# Designing a minibinder for VV0948

The target is the UPF0319 protein VV0948 from Vibrio vulnificus.

Target sequence: ANLTLQKEITPQIVNGEGVTLQEVHNGNRIELKPGHNQIAVTIGQIVFEDGKRRKFDSQPLLLEFVAKPEQALTLEYGKFRTIDDAKKFENNPTVHLTDAQGNPVAFTMVQLYKGGLQGFRDYEREVADYNAQKAQKADSAPLVNHDPKAMDLKTAFKEMTRQEQQAFMQWAMQNLK

Starting binder sequence: PTEEEIDDNIRYFENTMRVYGQMYRKAAGNPERRRQILSEAMGFAIAFLILMDYLYEQLERQQQ

In silico complex, binder last:
Amino acid sequence: ANLTLQKEITPQIVNGEGVTLQEVHNGNRIELKPGHNQIAVTIGQIVFEDGKRRKFDSQPLLLEFVAKPEQALTLEYGKFRTIDDAKKFENNPTVHLTDAQGNPVAFTMVQLYKGGLQGFRDYEREVADYNAQKAQKADSAPLVNHDPKAMDLKTAFKEMTRQEQQAFMQWAMQNLK
Amino acid sequence: PTEEEIDDNIRYFENTMRVYGQMYRKAAGNPERRRQILSEAMGFAIAFLILMDYLYEQLERQQQ
Repeated sequence: ANLTLQKEITPQIVNGEGVTLQEVHNGNRIELKPGHNQIAVTIGQIVFEDGKRRKFDSQPLLLEFVAKPEQALTLEYGKFRTIDDAKKFENNPTVHLTDAQGNPVAFTMVQLYKGGLQGFRDYEREVADYNAQKAQKADSAPLVNHDPKAMDLKTAFKEMTRQEQQAFMQWAMQNLK
Repeated sequence: PTEEEIDDNIRYFENTMRVYGQMYRKAAGNPERRRQILSEAMGFAIAFLILMDYLYEQLERQQQ
């Protein structure tokens, strides 16, 4: 089975595993297993606020569905133009999963939410935390965030002063190929 | 280039860097692999800055 994605939809996690560099480079198609699949995607597009161009990036959308062997599926959404439309989308995200004949395919969807910069999110951990929380039943304690700063360079960069950050970036620019 | 093409490139960059972050976290306990991942990510980021400078220069010329 395979999934074709509208160009604004980016696959992030497929069946608990982060997409590979090859999958990012291939862009709009990912391989699915027959049977149950769980994928996390994000949607990115340009919107307008008071005539000014803004970049919209969605929260990850976690979809679950059943794929038949060798089934070809398509995931799409209705693009929108304005920041108000983007806010409506965030409040009630809507996507369409269809088969090769254009028939709708059943799926469930939840939106994962975490504050902060999108570039620093660990979607693999967020999906894993969601699955663990779902399995714990209603009487479980809330998950404690145990995301240690496993990316030492990113942590070191964030702890620099502004001047140190600027110096590092200047050094990087001087060392371009 | 169109503004949409530039935005597509920026989105591609962001997604690629996120994958490098995931690779880095998965390489916990393997310092040599982590250094290789950071080197590749920095190389990609530098190449991307060069590309973006070129694309914005071309866009600016098309608007003259």

All structures here are computer models, and every effect on binding is predicted from them rather than measured.

1. What does Arg18→Leu, in the binder's first helix, do to the design? It is expected to hurt, so the starting sequence remains the baseline. A long, charged side chain becomes a shorter, nonpolar one, but neither version settles reliably on the target, so contacts cannot explain the result.

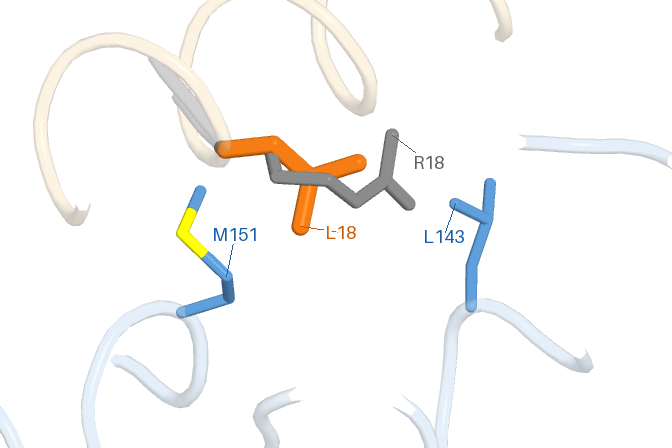
Arg18→Leu with target Leu143 and Met151, showing the old side chain in gray, the new one in orange and target residues in blue. These views use one predicted model apiece and draw its polar contacts as dashes; the text counts only contacts that most of the models share.

2. How does the binder fare with Val19→Tyr + Arg34→Lys + Leu49→Tyr? It underperforms in silico, and the changes are dropped. Each of its two helices gains an aromatic ring, and the second also trades one positive residue for another. Its placement is still uncertain, and no single change can be blamed.

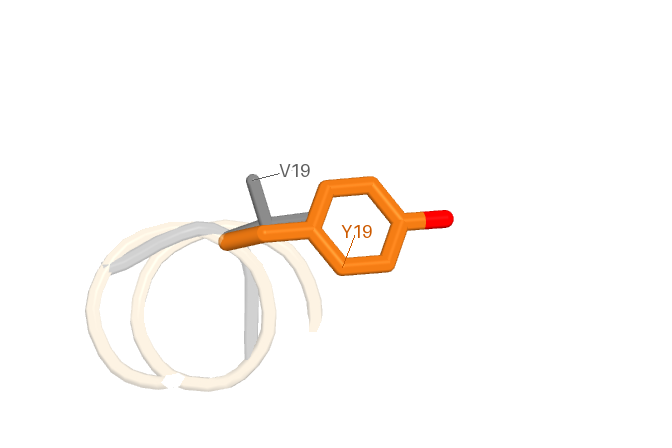
Val19→Tyr, with no target residue near enough to be drawn.

3. What about Gln22→Arg in the first helix? Predicted affinity increases, and this becomes the baseline. The binder now takes a defined position, with Arg22 resting against target Gly18 and Glu124 and hydrogen bonding to the backbone of target Val19. Arginine reaches farther than glutamine and has more hydrogen bond donors, which may help anchor the helix.

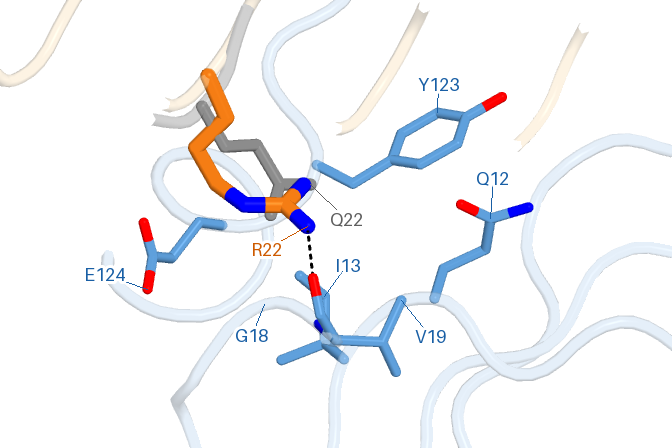
Gln22→Arg with target Gln12, Ile13, Gly18, Val19, Tyr123 and Glu124.

4. What happens at the same position with Arg22→Leu? The result is a predicted loss, so Arg22 stays. Leucine's side chain cannot make the hydrogen bond and only grazes target Asp122. The binder shifts, bringing its Tyr24 against target Met151 and Leu153, while its Asp7 leaves target Ile46 and its Arg11 loses a hydrogen bond to target Gly44. With glutamine and leucine both falling short, this spot seems to favor length together with positive charge.

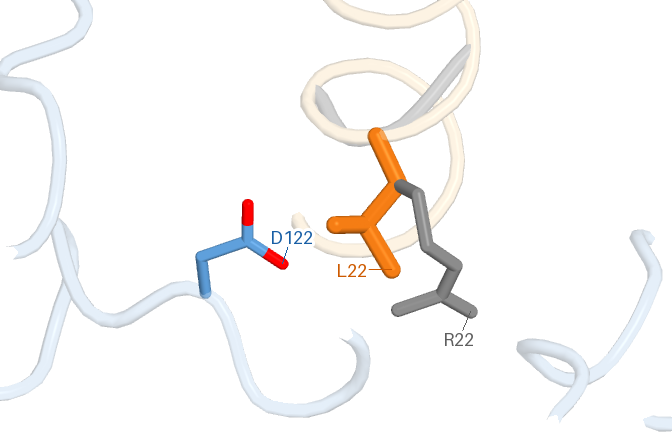
Arg22→Leu with target Asp122.

5. How does reversing a charge with Arg25→Glu affect the design? It is expected to be a far weaker binder, and the baseline stands. Arg25, about a turn farther along the first helix, forms a salt bridge with target Asp122. Glutamate would put two negative charges together, a likely reason the binder no longer docks convincingly.

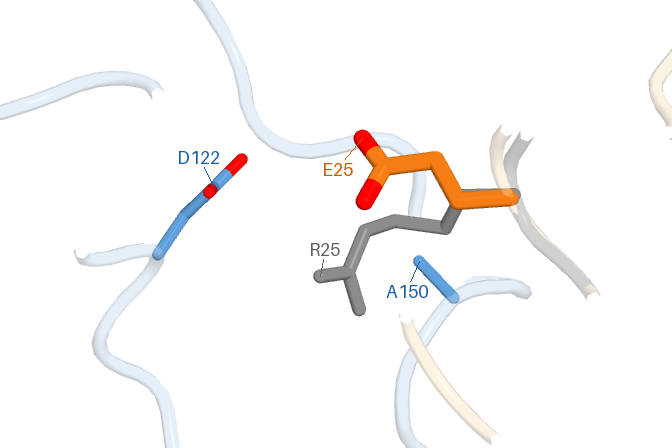
Arg25→Glu with target Asp122 and Ala150.

6. What does the extra carbon of Val19→Leu do? Predicted affinity decreases sharply, so valine is kept. In the baseline, this first-helix residue nestles against target Val19, Thr20 and Leu21, whereas the leucine version has no dependable placement. Leucine is also hydrophobic, so the trouble probably lies in its size or shape.

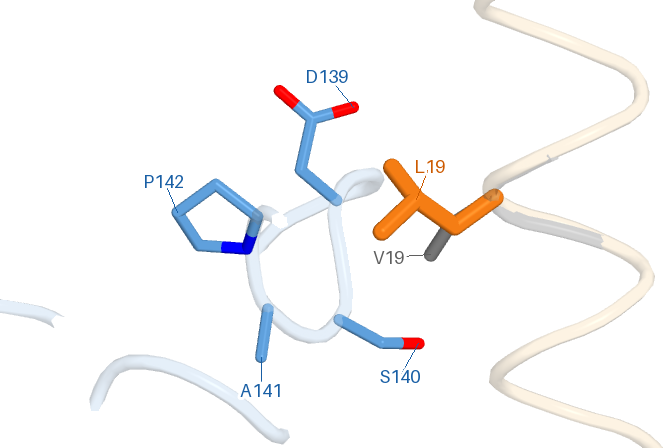
Val19→Leu with target Asp139, Ser140, Ala141 and Pro142.

7. What comes of Glu3→Trp + Asp8→Glu + Tyr56→Leu? The combination outperforms the baseline in silico, and all three changes carry forward. Near the start of the first helix, Trp3 gives up glutamate's salt bridge to target Arg53 but still lies against it, and aromatic rings generally pair well with arginine. Glu8 retains a salt bridge to target Lys7, while binder Asp7 switches its salt bridge from target Arg53 to Lys55. Position 56, in the second helix, has no lasting target contact before or after. This round does not separate the three contributions.

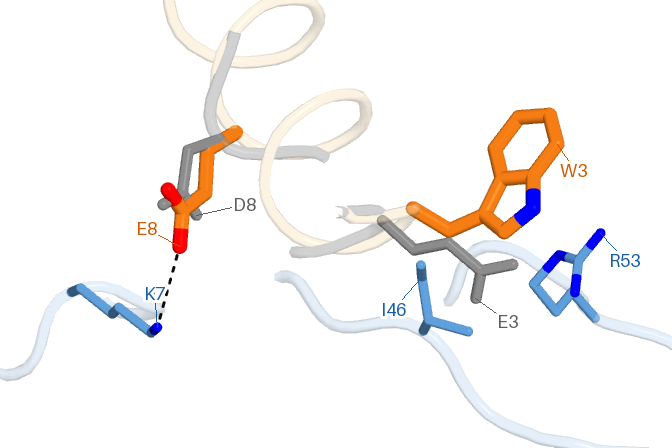
Glu3→Trp + Asp8→Glu with target Lys7, Ile46 and Arg53.

8. What is the effect of Glu14→Gln, which removes a charge from the first helix but keeps a similar shape? It brings a large predicted loss and is discarded. Glu14 only brushes target Lys55, yet with glutamine the binder loses its defined position. Longer-range attraction to that lysine may matter, but so light a contact does not explain the size of the effect.

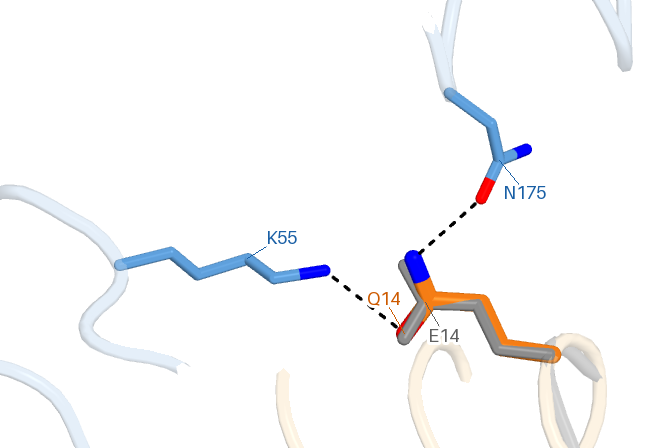
Glu14→Gln with target Lys55 and Asn175.

9. And Asn15→Leu, next door? This change is expected to help and joins the baseline. Asparagine touches only target Thr10, while leucine also reaches target Val19 and Val24, suggesting that a nonpolar side chain better suits this patch. The binder moves as well: its Arg18 gains a hydrogen bond to the backbone of target Arg121, and its Glu8 loses the salt bridge to target Lys7.

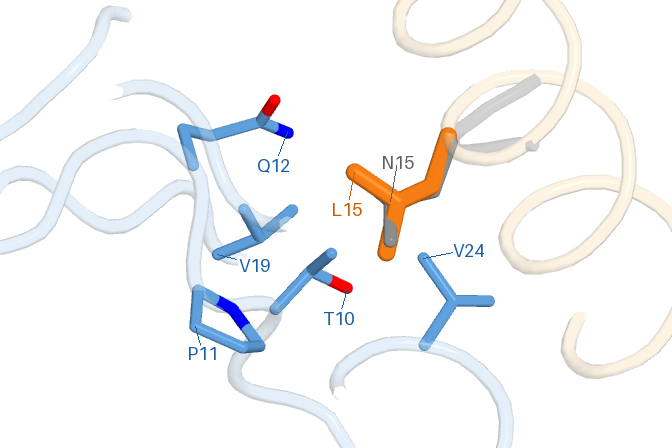
Asn15→Leu with target Thr10, Pro11, Gln12, Val19 and Val24.

10. Does Met42→Ile in the second helix alter the prediction? Predicted affinity is about the same, and the baseline keeps methionine. Met42 skims target Met160 and Phe168, while isoleucine makes no consistent contact. The binder shifts, and its Lys26 gains a salt bridge with target Glu17. Methionine's light contacts may be worth little, or the new bridge may offset their loss.

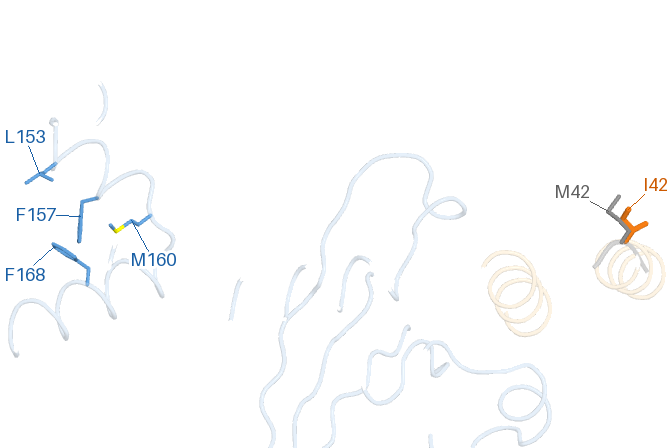
Met42→Ile with target Leu153, Phe157, Met160 and Phe168.

11. What happens when Tyr12→Phe removes a hydroxyl group from the first helix? The two designs perform alike in silico, so Tyr12 remains. Tyrosine leans on target Val24 and hydrogen bonds to target His25. Phenylalanine lacks that bond but, with the binder repositioned, lies against both residues. The hydroxyl appears dispensable.

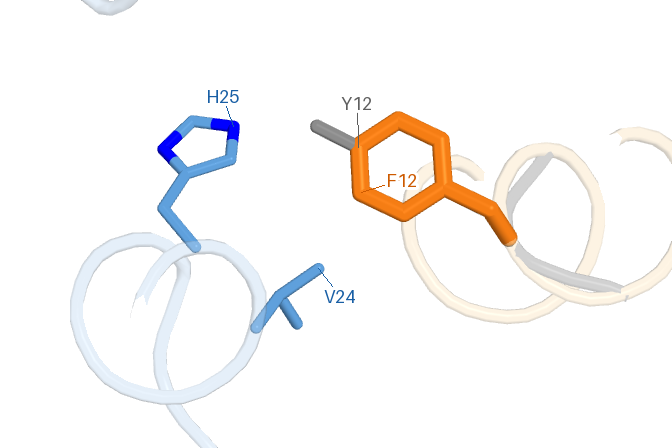
Tyr12→Phe with target Val24 and His25.

12. How does Tyr12→Arg + Met23→Leu + Gly43→Glu compare with the baseline? It is expected to be a weaker binder and is set aside. Arg12 replaces tyrosine's contacts with a hydrogen bond to the backbone of target Val24. Farther along the first helix, Met23 sits against target Leu21, which leucine scarcely reaches. Position 43, in the second helix, has no regular target contact either way. The binder also shifts, and its Arg22 comes away from target Glu124. This round alone cannot assign the loss to one change.

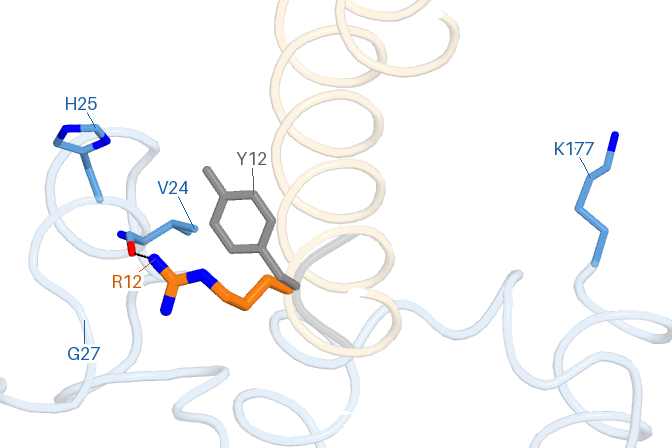
Tyr12→Arg, as part of the triple change, with target Val24, His25, Gly27 and Lys177.

13. What does Tyr12→Arg do by itself? It is expected neither to help nor to hurt appreciably, and the baseline is unchanged. Arg12 again hydrogen bonds to the backbone of target Val24. The previous round's loss therefore probably involves Met23→Leu, Gly43→Glu or an interaction among the changes. Looser contact with target Leu21 is a plausible cause, though it is not tested alone.

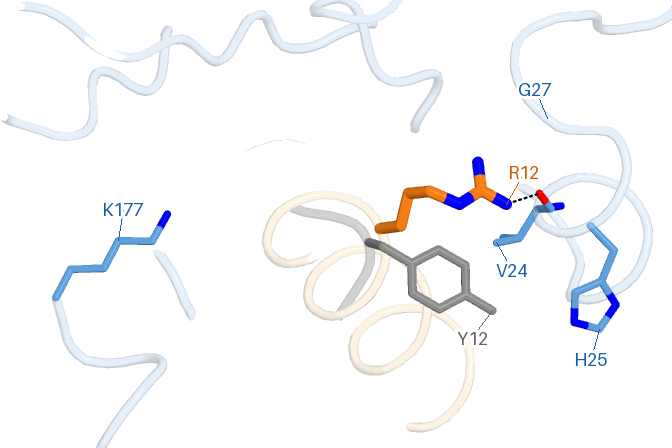
Tyr12→Arg alone, with target Val24, His25, Gly27 and Lys177.

14. How about trimming the second helix's side chain with Ile50→Val? There is no clear predicted gain or loss, so isoleucine stays. Neither residue holds a contact with the target. A few contacts appear elsewhere, including a hydrogen bond from binder Tyr24 to target Glu159, a reminder that added contacts need not improve a prediction.

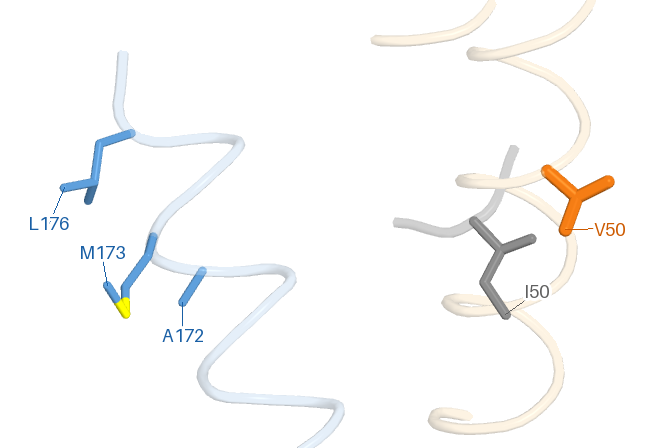
Ile50→Val with target Ala172, Met173 and Leu176.

15. What follows from Arg11→Ser + Ser39→Met + Ile50→Asp? The set is expected to hurt greatly and is not adopted. In the baseline, Arg11 reaches from the first helix to hydrogen bond with the backbones of target Lys7 and Gly44, while positions 39 and 50 in the second helix have no stable target partner. The variant cannot be placed reliably. Serine is probably too short to replace arginine's bonds, and a charge at hydrophobic position 50 could disturb the binder's own fold, but neither explanation is isolated.

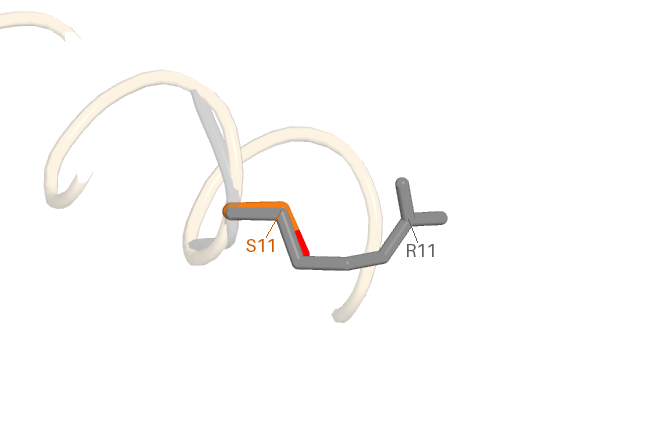
Arg11→Ser, with no target residue within drawing distance.

The best design is the baseline from round 9, which carries Glu3→Trp + Asp8→Glu + Asn15→Leu + Gln22→Arg + Tyr56→Leu. It far outperforms the starting binder in silico, although confidence in its modelled interface is only moderate.

Final binder sequence: PTWEEIDENIRYFELTMRVYGRMYRKAAGNPERRRQILSEAMGFAIAFLILMDYLLEQLERQQQ

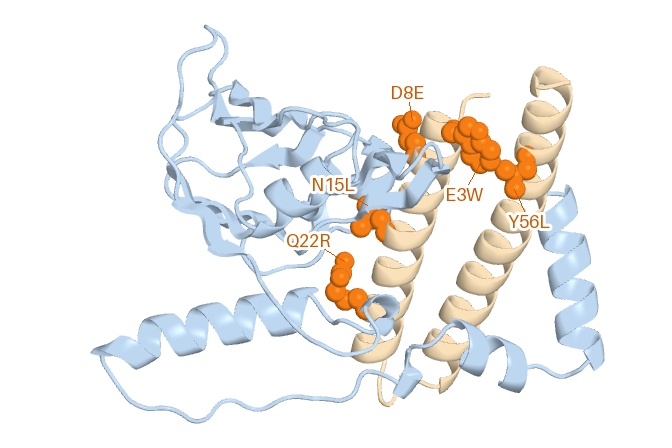
The final complex, with the target in pale blue, the binder in pale orange and side chains that differ from the start as orange spheres.

The predictions favor a binder that engages this target mainly through its first helix, with the second contributing Leu38 against target Ala156. In the middle of the interface, they favor closely fitted nonpolar side chains: leucine at binder position 15 for target Thr10, Val19 and Val24, and compact valine at position 19 for target Val19 through Leu21. Binder Tyr20 and Met23 also cover target Leu21.

Around that patch, the models favor arginine at binder position 22 to reach the backbone of target Val19, and at 25 to pair with target Asp122. Binder Arg11 and Arg18 also bond to the target backbone and look worth keeping, though the evidence is less direct. Binder Glu14 is strongly preferred over glutamine for unclear reasons, while Trp3 against target Arg53 is supported only as part of a combination.

Binder positions 12, 42 and 50 tolerate the single changes tried. The predictions argue against replacing the interface arginines with shorter, uncharged residues, placing an acid opposite target Asp122, neutralizing binder Glu14 or enlarging binder Val19.